Substitutions in an antibody Fv directed at a VbhA family antitoxin

The target was an antitoxin VbhA family protein from Janthinobacterium.

Target sequence: MPDIQPPATTDIVSLDAARQRRHYIDLANAHPAWLEIKASWALEGIELVDDNAVDAGRMIAGDITYAQLINELRIKHSRQTLSDSVAL

Starting Fv, numbered sequentially along each chain: VH: QVHLQQSGAELLRPGTSVKMSCKASGYTFTKYGMGWTKQRPGHGLEWIGDIFPVFGVVNYNEKFKGKATLTADKSSSTAYMQFSSLTSEDSAIYYCARKPLFSIDFDAYDYWGQGTSVTVSS VL: DIILTQDELSNPVTSGESVSISCRSSKSLLLSEGFTLLNWFLQRPGQSPQLLIYLASKRYSGVSDRFSGSGSGTDFTLEISRVKAEDVGVYYCQQDLDDPYTFGGGTKLEIK

The predicted pose of the binder on its target:
């Protein structure tokens, strides 16, 4: 499919998003409490992944509140559940 | 056995401050947040704010910003709430209640302390 | 702020009867599929509140199946079947969709 428009702006936004994501993951993984939470949930059979670390990092940085974080996680969970149901 | 033991009743004068405590036992303190609620006769229940001790993060109801200060001591599994510049409007029962941290499908105040009665009189 | 409105019960309830307690929200409490952010609490005389129902319809662990929560985005009902003396107290709905979290004014249940 030929692409007449250069996506350079999209590439710059994606690179900035990737840098910011890494920053939040590094923040979370450097925090002893996040490591304890990950270990605790793993004992209950729940693996917390990098997407969860991003959200924890945002809260540690003060960029979102806990209420905003938990509601974003609930929205993501709803989307995943609907996707799984459609897959048959 | 989960238990939240709150500090005793307080009789205080206007313009002073008070710091009340909520000592947690029977669970891992850092896996939960702690919320605080005000109850006055005829005014129902008001949410004051939540503290998440593992991160030291506090979310205040804007109505109580500058009035309430939420802190926690992880080593003693104790949450604290301090009220400043007391008035008769602060006379109430204050409850602490825990809530799970990072629980998607259960995020509600499931265990409550017995309440701390605060009376402000001249 | 989200305002939660609870009506008073018109009559004391006879032991063994069923009762419905309503809660109306000034804003939809539906966040997303499977997440309607309304909780129900009971405060018995002289006691602290206790959780009965979360996410509009889910019973908290150890709560009798006589308690049932239902509702859509703004209108919610707590049903109590076969009312017992231990059910006496004030029932509060509470939302945790938006900061500040808010409670309804409460509905007092009395048995005649």
């Amino acid at each position: 499919m030929p692409d007449i428009q250069p996506p350079a702006t999209t590439d710059i936004v994606s690179l900035d998003a990737a840098r910011q994501r890494r920053h939040y993951i590094d923040l979370a993984n450097a925090h002893p409490a996040w490591l304890e939470i990950k270990a605790s949930w793993a004992l209950e059979g729940i693996e917390l992944v990098d997407d969860n670390a991003v959200d924890a990092g945002r809260m540690i940085a003060g960029d979102i509140t806990y209420a905003q974080l938990i509601n974003e996680l609930r929205i993501k969970h709803s989307r995943q559940t609907l996707s799984d149901s459609v897959a048959l | 056995q989960v238990h939240l033991q709150q500090s005793g009743a307080e009789l205080l004068r206007p313009g002073t401050s008070v710091k009340m405590s909520c000592k947690a036992s029977g669970y891992t303190f850092t896996k939960y947040g702690m919320g605080w609620t005000k109850q006055r006769p005829g005014h129902g229940l008001e949410w004051i704010g939540d503290i998440f001790p593992v991160f030291g993060v506090v979310n205040y109801n804007e109505k109580f910003k500058g009035k309430a200060t939420l802190t926690a001591d992880k080593s003693s599994s104790t949450a604290y709430m301090q009220f400043s510049s007391l008035t008769s409007e602060d006379s109430a029962i204050y409850y602490c209640a825990r809530k799970p941290l990072f629980s998607i499908d259960f995020d509600a105040y499931d265990y409550w302390g017995q309440g701390t009665s605060v009376t402000v009189s001249s | 702020d989200i305002i939660l409105t609870q009506d008073e019960l018109s009559n004391p309830v006879t032991s063994g009867e069923s009762v419905s307690i309503s809660c109306r929200s000034s804003k939809s409490l539906l966040l997303s599929e499977g997440f309607t952010l309304l909780n129900w609490f009971l405060q018995r005389p002289g006691q602290s509140p206790q959780l009965l129902i979360y996410l509009a319809s889910k019973r908290y662990s150890g709560v009798s199946d006589r308690f049932s929560g239902s509702g859509s985005g703004t209108d919610f009902t707590l049903e109590i079947s076969r009312v017992k003396a231990e059910d006496v107290g004030v029932y509060y709905c509470q939302q945790d969709l938006d900061d500040p979290y808010t409670f309804g004014g409460g509905t007092k249940l009395e048995i005649k």

Every structure and outcome below reflects how a prediction model saw the interface, and none was measured in a laboratory.

Variant 1. VH Phe55→Leu and VL Leu31→Gln were made in the starting design, which served as the first reference. VH Phe55, in CDR-H2, had rested against target His31, Ile37, Met59 and Ile60, and VL Leu31, in CDR-L1, against target Asn71, Arg74 and Ile75. The predicted effect was negative, and the reference was kept. The variant could not be placed reliably on the target, so a loss of nonpolar contact was only a possible explanation.

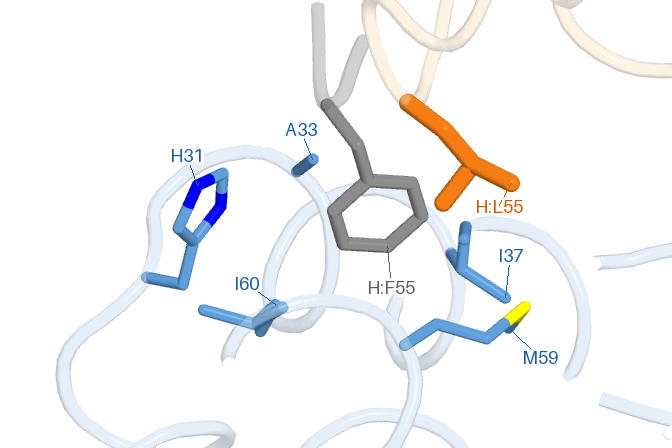
VH Phe55→Leu is shown with the old side chain in gray, the new one in orange, and target His31, Ala33, Ile37, Met59 and Ile60 in blue. The close-ups each come from a single predicted structure, whose polar contacts are dashed; the text follows the consensus of the predictions, so the two can differ.

Variant 2. VH Phe106→Trp and VH Ala108→Asp changed CDR-H3 residues that had made no consistent contact with the target. The pair was predicted to destabilize the complex and was discarded. No dependable binding geometry emerged, and contacts did not explain the result. Added bulk or charge may have disturbed the shape of the loop.

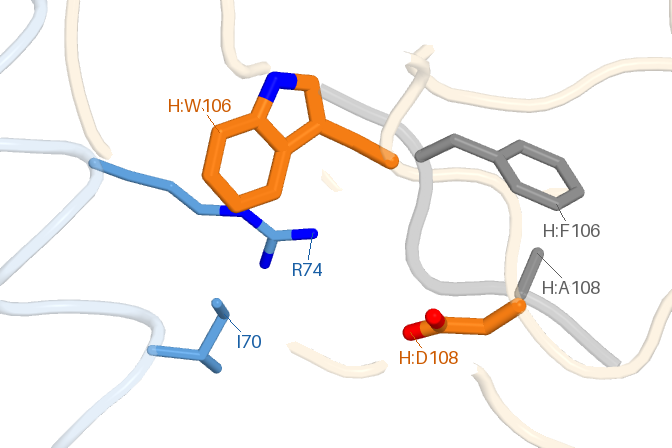
VH Phe106→Trp and VH Ala108→Asp are overlaid on the reference pose, near target Ile70 and Arg74.

Variant 3. VH Ser103→Arg in CDR-H3 was combined with VL Glu33→Asp in CDR-L1. The serine had grazed target Trp41, Tyr66 and Ile70, and the glutamate had shared a backbone hydrogen bond with target Ser78. This variant was predicted to bind much more tightly and became the reference. The arginine only brushed target Tyr66 and Ile70, and the aspartate kept the same hydrogen bond, so their own contacts explained little. Elsewhere, VH Phe52 gained target Met59 as VH Phe55 lost it, VH Val54 reached target Trp34, and VH Lys31 exchanged packing at target Ser40 for Ile37. The benefit may have come indirectly, through better seating of the VH loops.

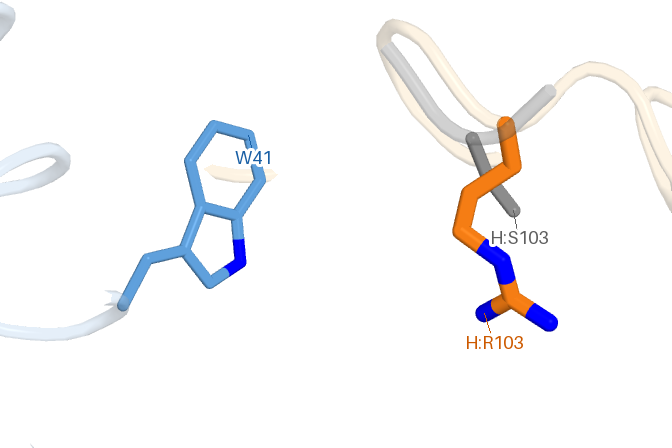
VH Ser103→Arg is shown with target Trp41.

Variant 4. VH Thr30→Ile in CDR-H1 and VH Leu101→Phe in CDR-H3 replaced residues that had lain against target Ile37 and Tyr66, respectively. Together they were predicted to be beneficial, and both were carried into a new reference. The isoleucine covered target Ala33, Glu36 and Ile37, while the phenylalanine spanned target Met59 and Tyr66. Neighbouring VH Phe102 gained target Asn52 and Leu73 but stopped packing against Tyr66, and some CDR-L1 contacts lapsed. Larger nonpolar side chains probably buried more of the target's helical surface, although their separate contributions were unknown.

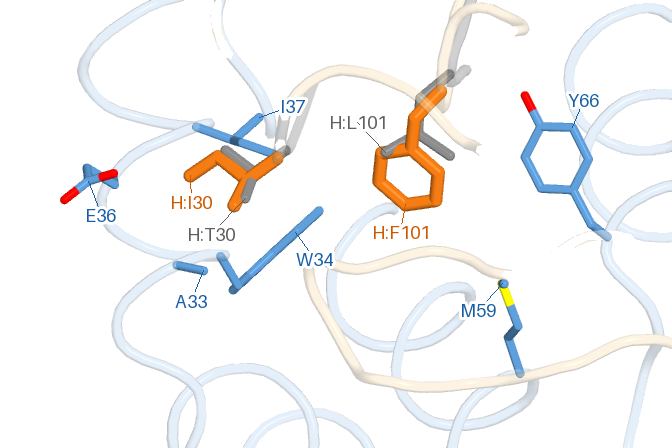
VH Thr30→Ile and VH Leu101→Phe appear with target Ala33, Trp34, Glu36, Ile37, Met59 and Tyr66.

Variant 5. VH Phe102→Tyr was paired with VL Leu31→Thr. The CDR-H3 phenylalanine had sat among target Trp34, Trp41, Asn52, Leu69 and Leu73, with a backbone hydrogen bond to Tyr66, and the leucine had covered target Asn71, Arg74 and Ile75. The predicted effect was strongly negative, and neither was retained. The tyrosine formed hydrogen bonds to target Asn52 and Asp55 but no longer met either tryptophan, and the threonine had no lasting contact. The new polar bonds apparently failed to repay the packing lost at one or both sites.

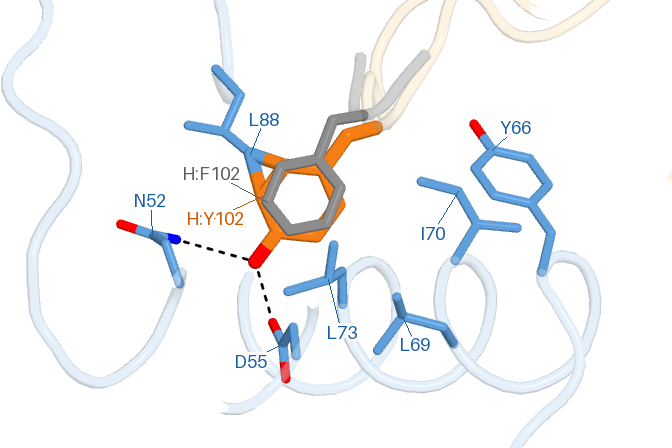
VH Phe102→Tyr is drawn among target Asn52, Asp55, Tyr66, Leu69, Ile70, Leu73 and Leu88.

Variant 6. VH Phe55→Leu was next combined with VL Leu97→Ala in CDR-L3. In the current reference, the phenylalanine had contacted target His31, Trp34, Ala56 and Ile60, and VL Leu97 had made a backbone hydrogen bond with target Asn71. The variant was predicted to bind much more weakly and was set aside. VH Leu55 still met target Trp34, Ala56 and Ile60, and made a backbone hydrogen bond with His31 in place of packing. VL Ala97 lost the bond to target Asn71, and VL Asp99 ceased to pack against target Thr65. Either the missing ring or a loosened CDR-L3 could have been responsible.

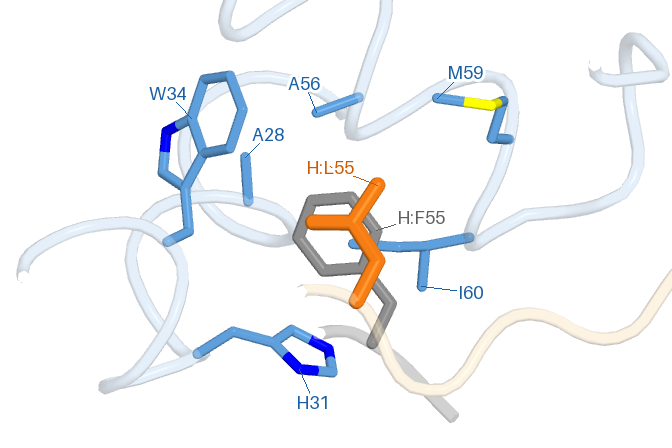
VH Phe55→Leu is shown beside target Ala28, His31, Trp34, Ala56, Met59 and Ile60.

Variant 7. VH Phe55→Gln replaced the same ring, which had lain against target His31, Trp34, Ala56 and Ile60, while VL Leu55→Val altered a CDR-L2 residue that had skimmed target Arg74. The combination was predicted to be highly deleterious, leaving the reference in place. The glutamine made only glancing contact with target His31 and Ala33, and the valine made none consistently. A salt bridge arose between framework VH Lys74 and target Glu36, but the hydrogen bond from VH Lys31 to target Ser40 disappeared. A polar amide was probably a poor match for this largely hydrophobic patch.

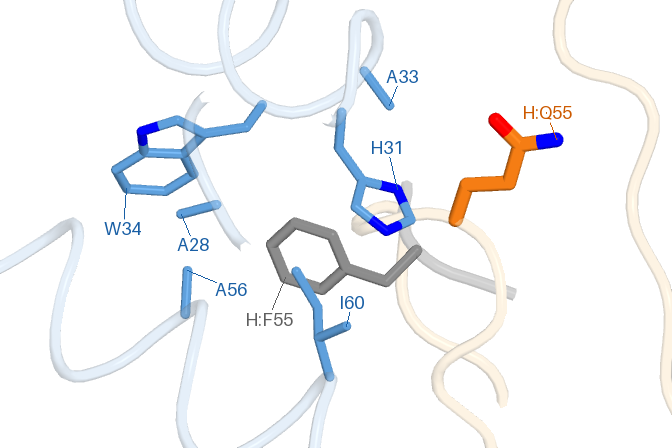
VH Phe55→Gln appears with target Ala28, His31, Ala33, Trp34, Ala56 and Ile60.

Variant 8. VH Pro100→Lys and VH Asp105→Phe both fell in CDR-H3, where the proline had shared a backbone hydrogen bond with target Tyr66 and the aspartate had lacked a regular target partner. They were predicted to destabilize the complex greatly and were dropped. Placement of the variant was too uncertain to assign contacts. Removing the proline's rigidity, or changing the loop's charge, may have upset the conformation that presented the neighbouring aromatic residues.

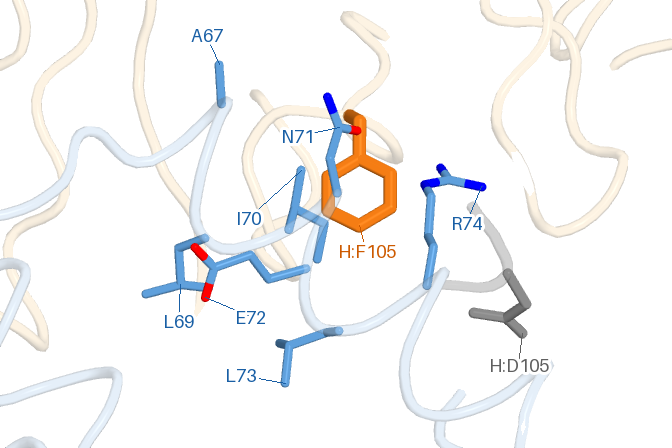
VH Asp105→Phe is superimposed on the reference pose, with target Ala67 and Leu69 through Arg74.

Variant 9. VH Phe52→Ala in CDR-H2 accompanied VL Leu55→Ile. The phenylalanine had pressed against target Met59 and Tyr66, whereas the leucine had only just reached target Arg74. Much weaker binding was predicted, and the reference stood. The alanine retained target Tyr66 alone, and the isoleucine had no persistent contact. The Fv also shifted, and CDR-H1 lost packing at target Ala33 and Ile37 and its hydrogen bond to Ser40. Removal of the ring plausibly left a gap that the Fv moved to fill.

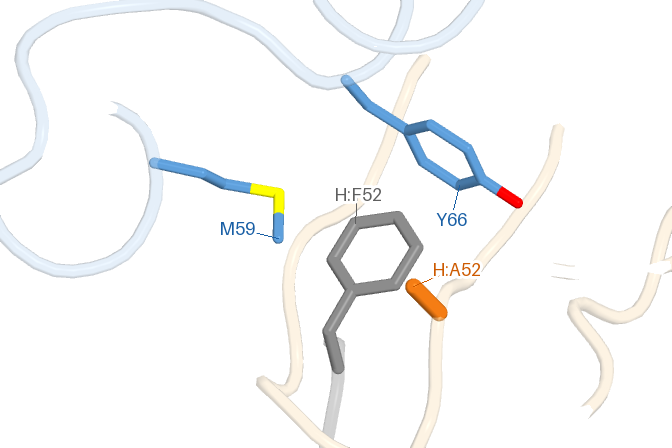
VH Phe52→Ala is shown with target Met59 and Tyr66.

Variant 10. VH Ile104→Leu and VH Asp107→Pro were made in CDR-H3. The isoleucine had lain along target Leu73, Arg74 and His77, with a backbone hydrogen bond to Arg74, and the aspartate had touched target Tyr66. A large negative effect was predicted, so both were rejected. With no trustworthy pose, the cause remained open. Proline restricts the backbone and may have distorted the loop, or leucine's different branching may have fitted the target helix less well.

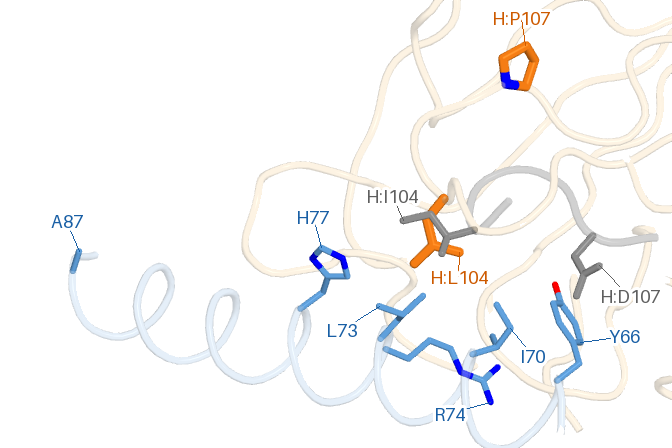
VH Ile104→Leu and VH Asp107→Pro are drawn with target Tyr66, Ile70, Leu73, Arg74, His77 and Ala87.

Variant 11. VH Phe102→Trp was joined by VL Leu37→Val in CDR-L1. The phenylalanine had occupied the site lined by target Trp34, Trp41, Asn52, Leu69 and Leu73, and the leucine had lightly touched target Asn71 and Arg74. The pair was predicted to be neutral, and the reference was unchanged. The tryptophan preserved the phenylalanine's contacts, including the backbone bond to target Tyr66, and added Asp55 and Ala56, while the valine grazed target Arg74. The site thus seemed to have room for a larger ring, suggesting that variant 5 had suffered from the tyrosine hydroxyl or from VL Leu31→Thr rather than from bulk.

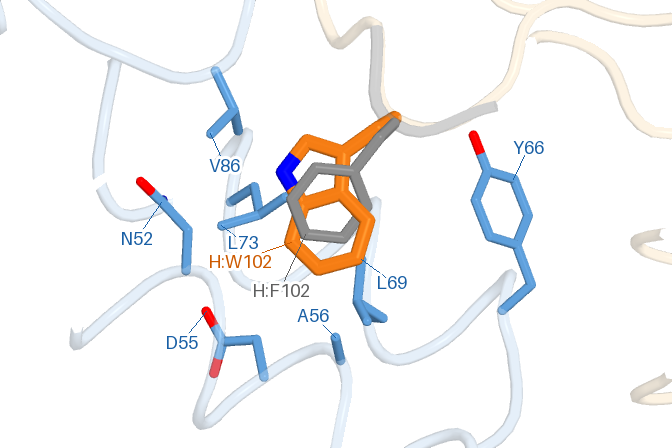
VH Phe102→Trp appears among target Asn52, Asp55, Ala56, Tyr66, Leu69, Leu73 and Val86.

Variant 12. VH Val57→Gly in CDR-H2 was combined with VL Leu55→Phe. The valine had rested on target Met59 and Ile60, and the leucine had been in marginal contact with target Arg74. These substitutions were predicted to be strongly deleterious and were not kept. Neither new residue engaged the target consistently. The Fv changed position, gaining contacts at target Ser40 and Trp41 while VH Phe52, Val54 and Asn59 lost packing at target Met59, Trp34 and Thr65, respectively. Glycine probably deprived CDR-H2 of both nonpolar surface and stiffness.

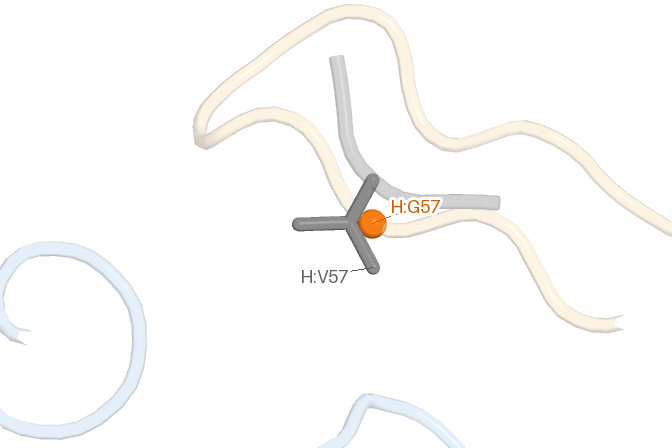
VH Val57→Gly is shown with the reference Fv laid onto the variant's pose, and no target residue near enough to draw.

Variant 13. VL Asp33→Trp was made together with VL Leu55→Phe. The aspartate had by now only brushed target Ile75 and Ser78, as the leucine had target Arg74. Binding was predicted to be essentially unchanged, and the reference was retained. The tryptophan made a backbone hydrogen bond with target Ser78 and reached Thr81 and Leu82, while the phenylalanine settled against target Arg74, which also formed a salt bridge with VH Asp107. These additions may have been too exposed to matter much. The tolerance of VL Leu55→Phe here pointed to VH Val57→Gly as the likelier cause of the loss in variant 12.

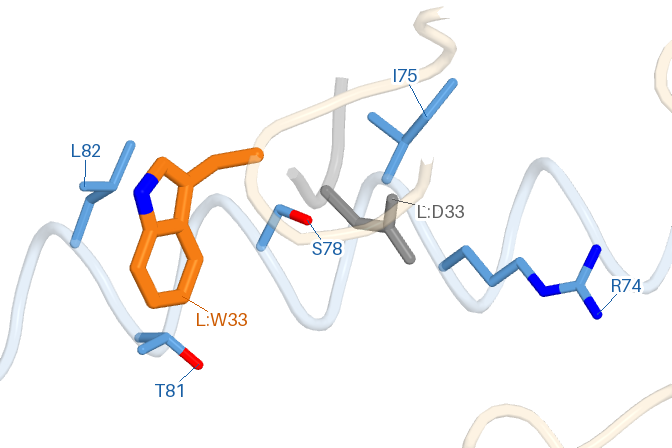
VL Asp33→Trp is drawn with target Arg74, Ile75, Ser78, Thr81 and Leu82.

Variant 14. VH Phe55→Tyr was paired with VH Arg103→Asn. The phenylalanine had met target His31, Trp34, Ala56 and Ile60, and the arginine had made faint contact with target Tyr66, Ile70 and Leu88. The variant was predicted to bind far more weakly and was discarded. The tyrosine kept the ring's contacts except target His31, and the asparagine still skimmed target Tyr66 and Ile70. VH Ile30, Val54 and Phe102 lost target Ala33, Trp34 and Trp41, respectively. A hydroxyl may have been costly in this nonpolar patch, but removing the arginine could equally have undone the gain of variant 3.

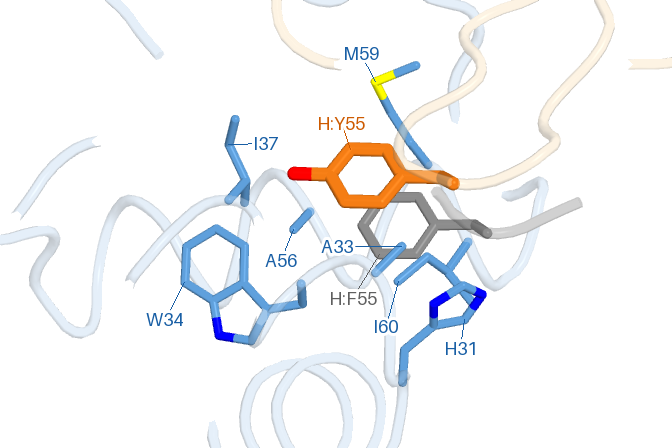
VH Phe55→Tyr is shown among target His31, Ala33, Trp34, Ile37, Ala56, Met59 and Ile60.

Variant 15. VH Phe52→Ile and VH Val57→Phe in effect moved an aromatic ring within CDR-H2. Both old residues had contacted target Met59, with the phenylalanine also on Tyr66 and the valine on Ile60. The exchange was predicted to destabilize the complex severely and was not adopted. No reliable arrangement of the complex was obtained. Since both positions stayed hydrophobic, the result suggested that side-chain shape mattered at one or both.

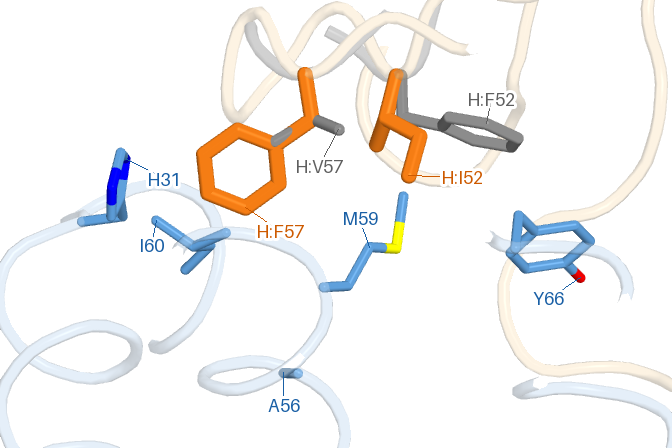
VH Phe52→Ile and VH Val57→Phe are overlaid on the reference pose, with target His31, Ala56, Met59, Ile60 and Tyr66.

The best design overall was variant 4, which carried VH Thr30→Ile, VH Leu101→Phe, VH Ser103→Arg and VL Glu33→Asp. It was predicted to bind much more tightly than the starting Fv, and its interface was modelled with confidence.

Final sequences: VH: QVHLQQSGAELLRPGTSVKMSCKASGYTFIKYGMGWTKQRPGHGLEWIGDIFPVFGVVNYNEKFKGKATLTADKSSSTAYMQFSSLTSEDSAIYYCARKPFFRIDFDAYDYWGQGTSVTVSS VL: DIILTQDELSNPVTSGESVSISCRSSKSLLLSDGFTLLNWFLQRPGQSPQLLIYLASKRYSGVSDRFSGSGSGTDFTLEISRVKAEDVGVYYCQQDLDDPYTFGGGTKLEIK

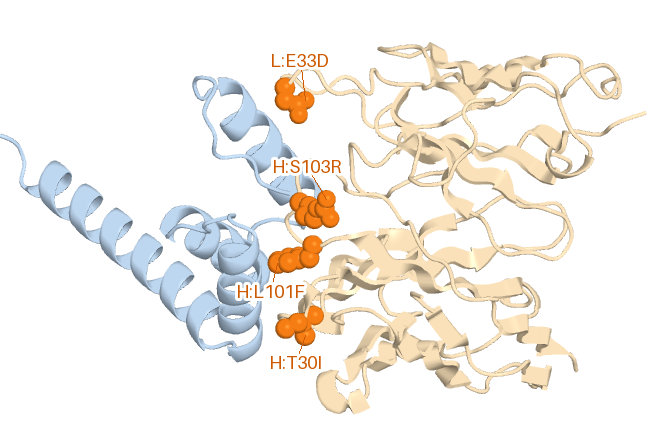
The whole final complex is shown with the target in pale blue, the Fv in pale orange and the side chains that differ from the start as orange spheres.

Taken together, the predictions favored a binder that covered the target's helices with closely fitted nonpolar VH side chains. In CDR-H2, this meant phenylalanine at VH 52 against target Met59 and Tyr66, phenylalanine at VH 55 against target Trp34, Ala56 and Ile60, and valines at VH 54 and 57. In CDR-H3, it meant phenylalanine at VH 101, phenylalanine or tryptophan at VH 102, and isoleucine at VH 104, on a loop that kept its backbone hydrogen bonds to target Tyr66 and Arg74. Around this core, VH Ile30 covered target Ala33 and Ile37, VH Lys31 bonded to target Ser40 and Glu44, and VL Leu31 and Leu97 engaged the helix at target Asn71. VH Arg103 and VL Asp33 were favored as a pair despite little direct contact.

Because substitutions always came in pairs, preferences at single positions remained inferences. With that caveat, the predictions gave no reward for extra aromatic bulk at VL 33 and 55. They argued against smaller or more polar residues at the nonpolar CDR-H2 positions, against trading hydrophobic packing for hydrogen bonds, and against adding or removing proline in CDR-H3.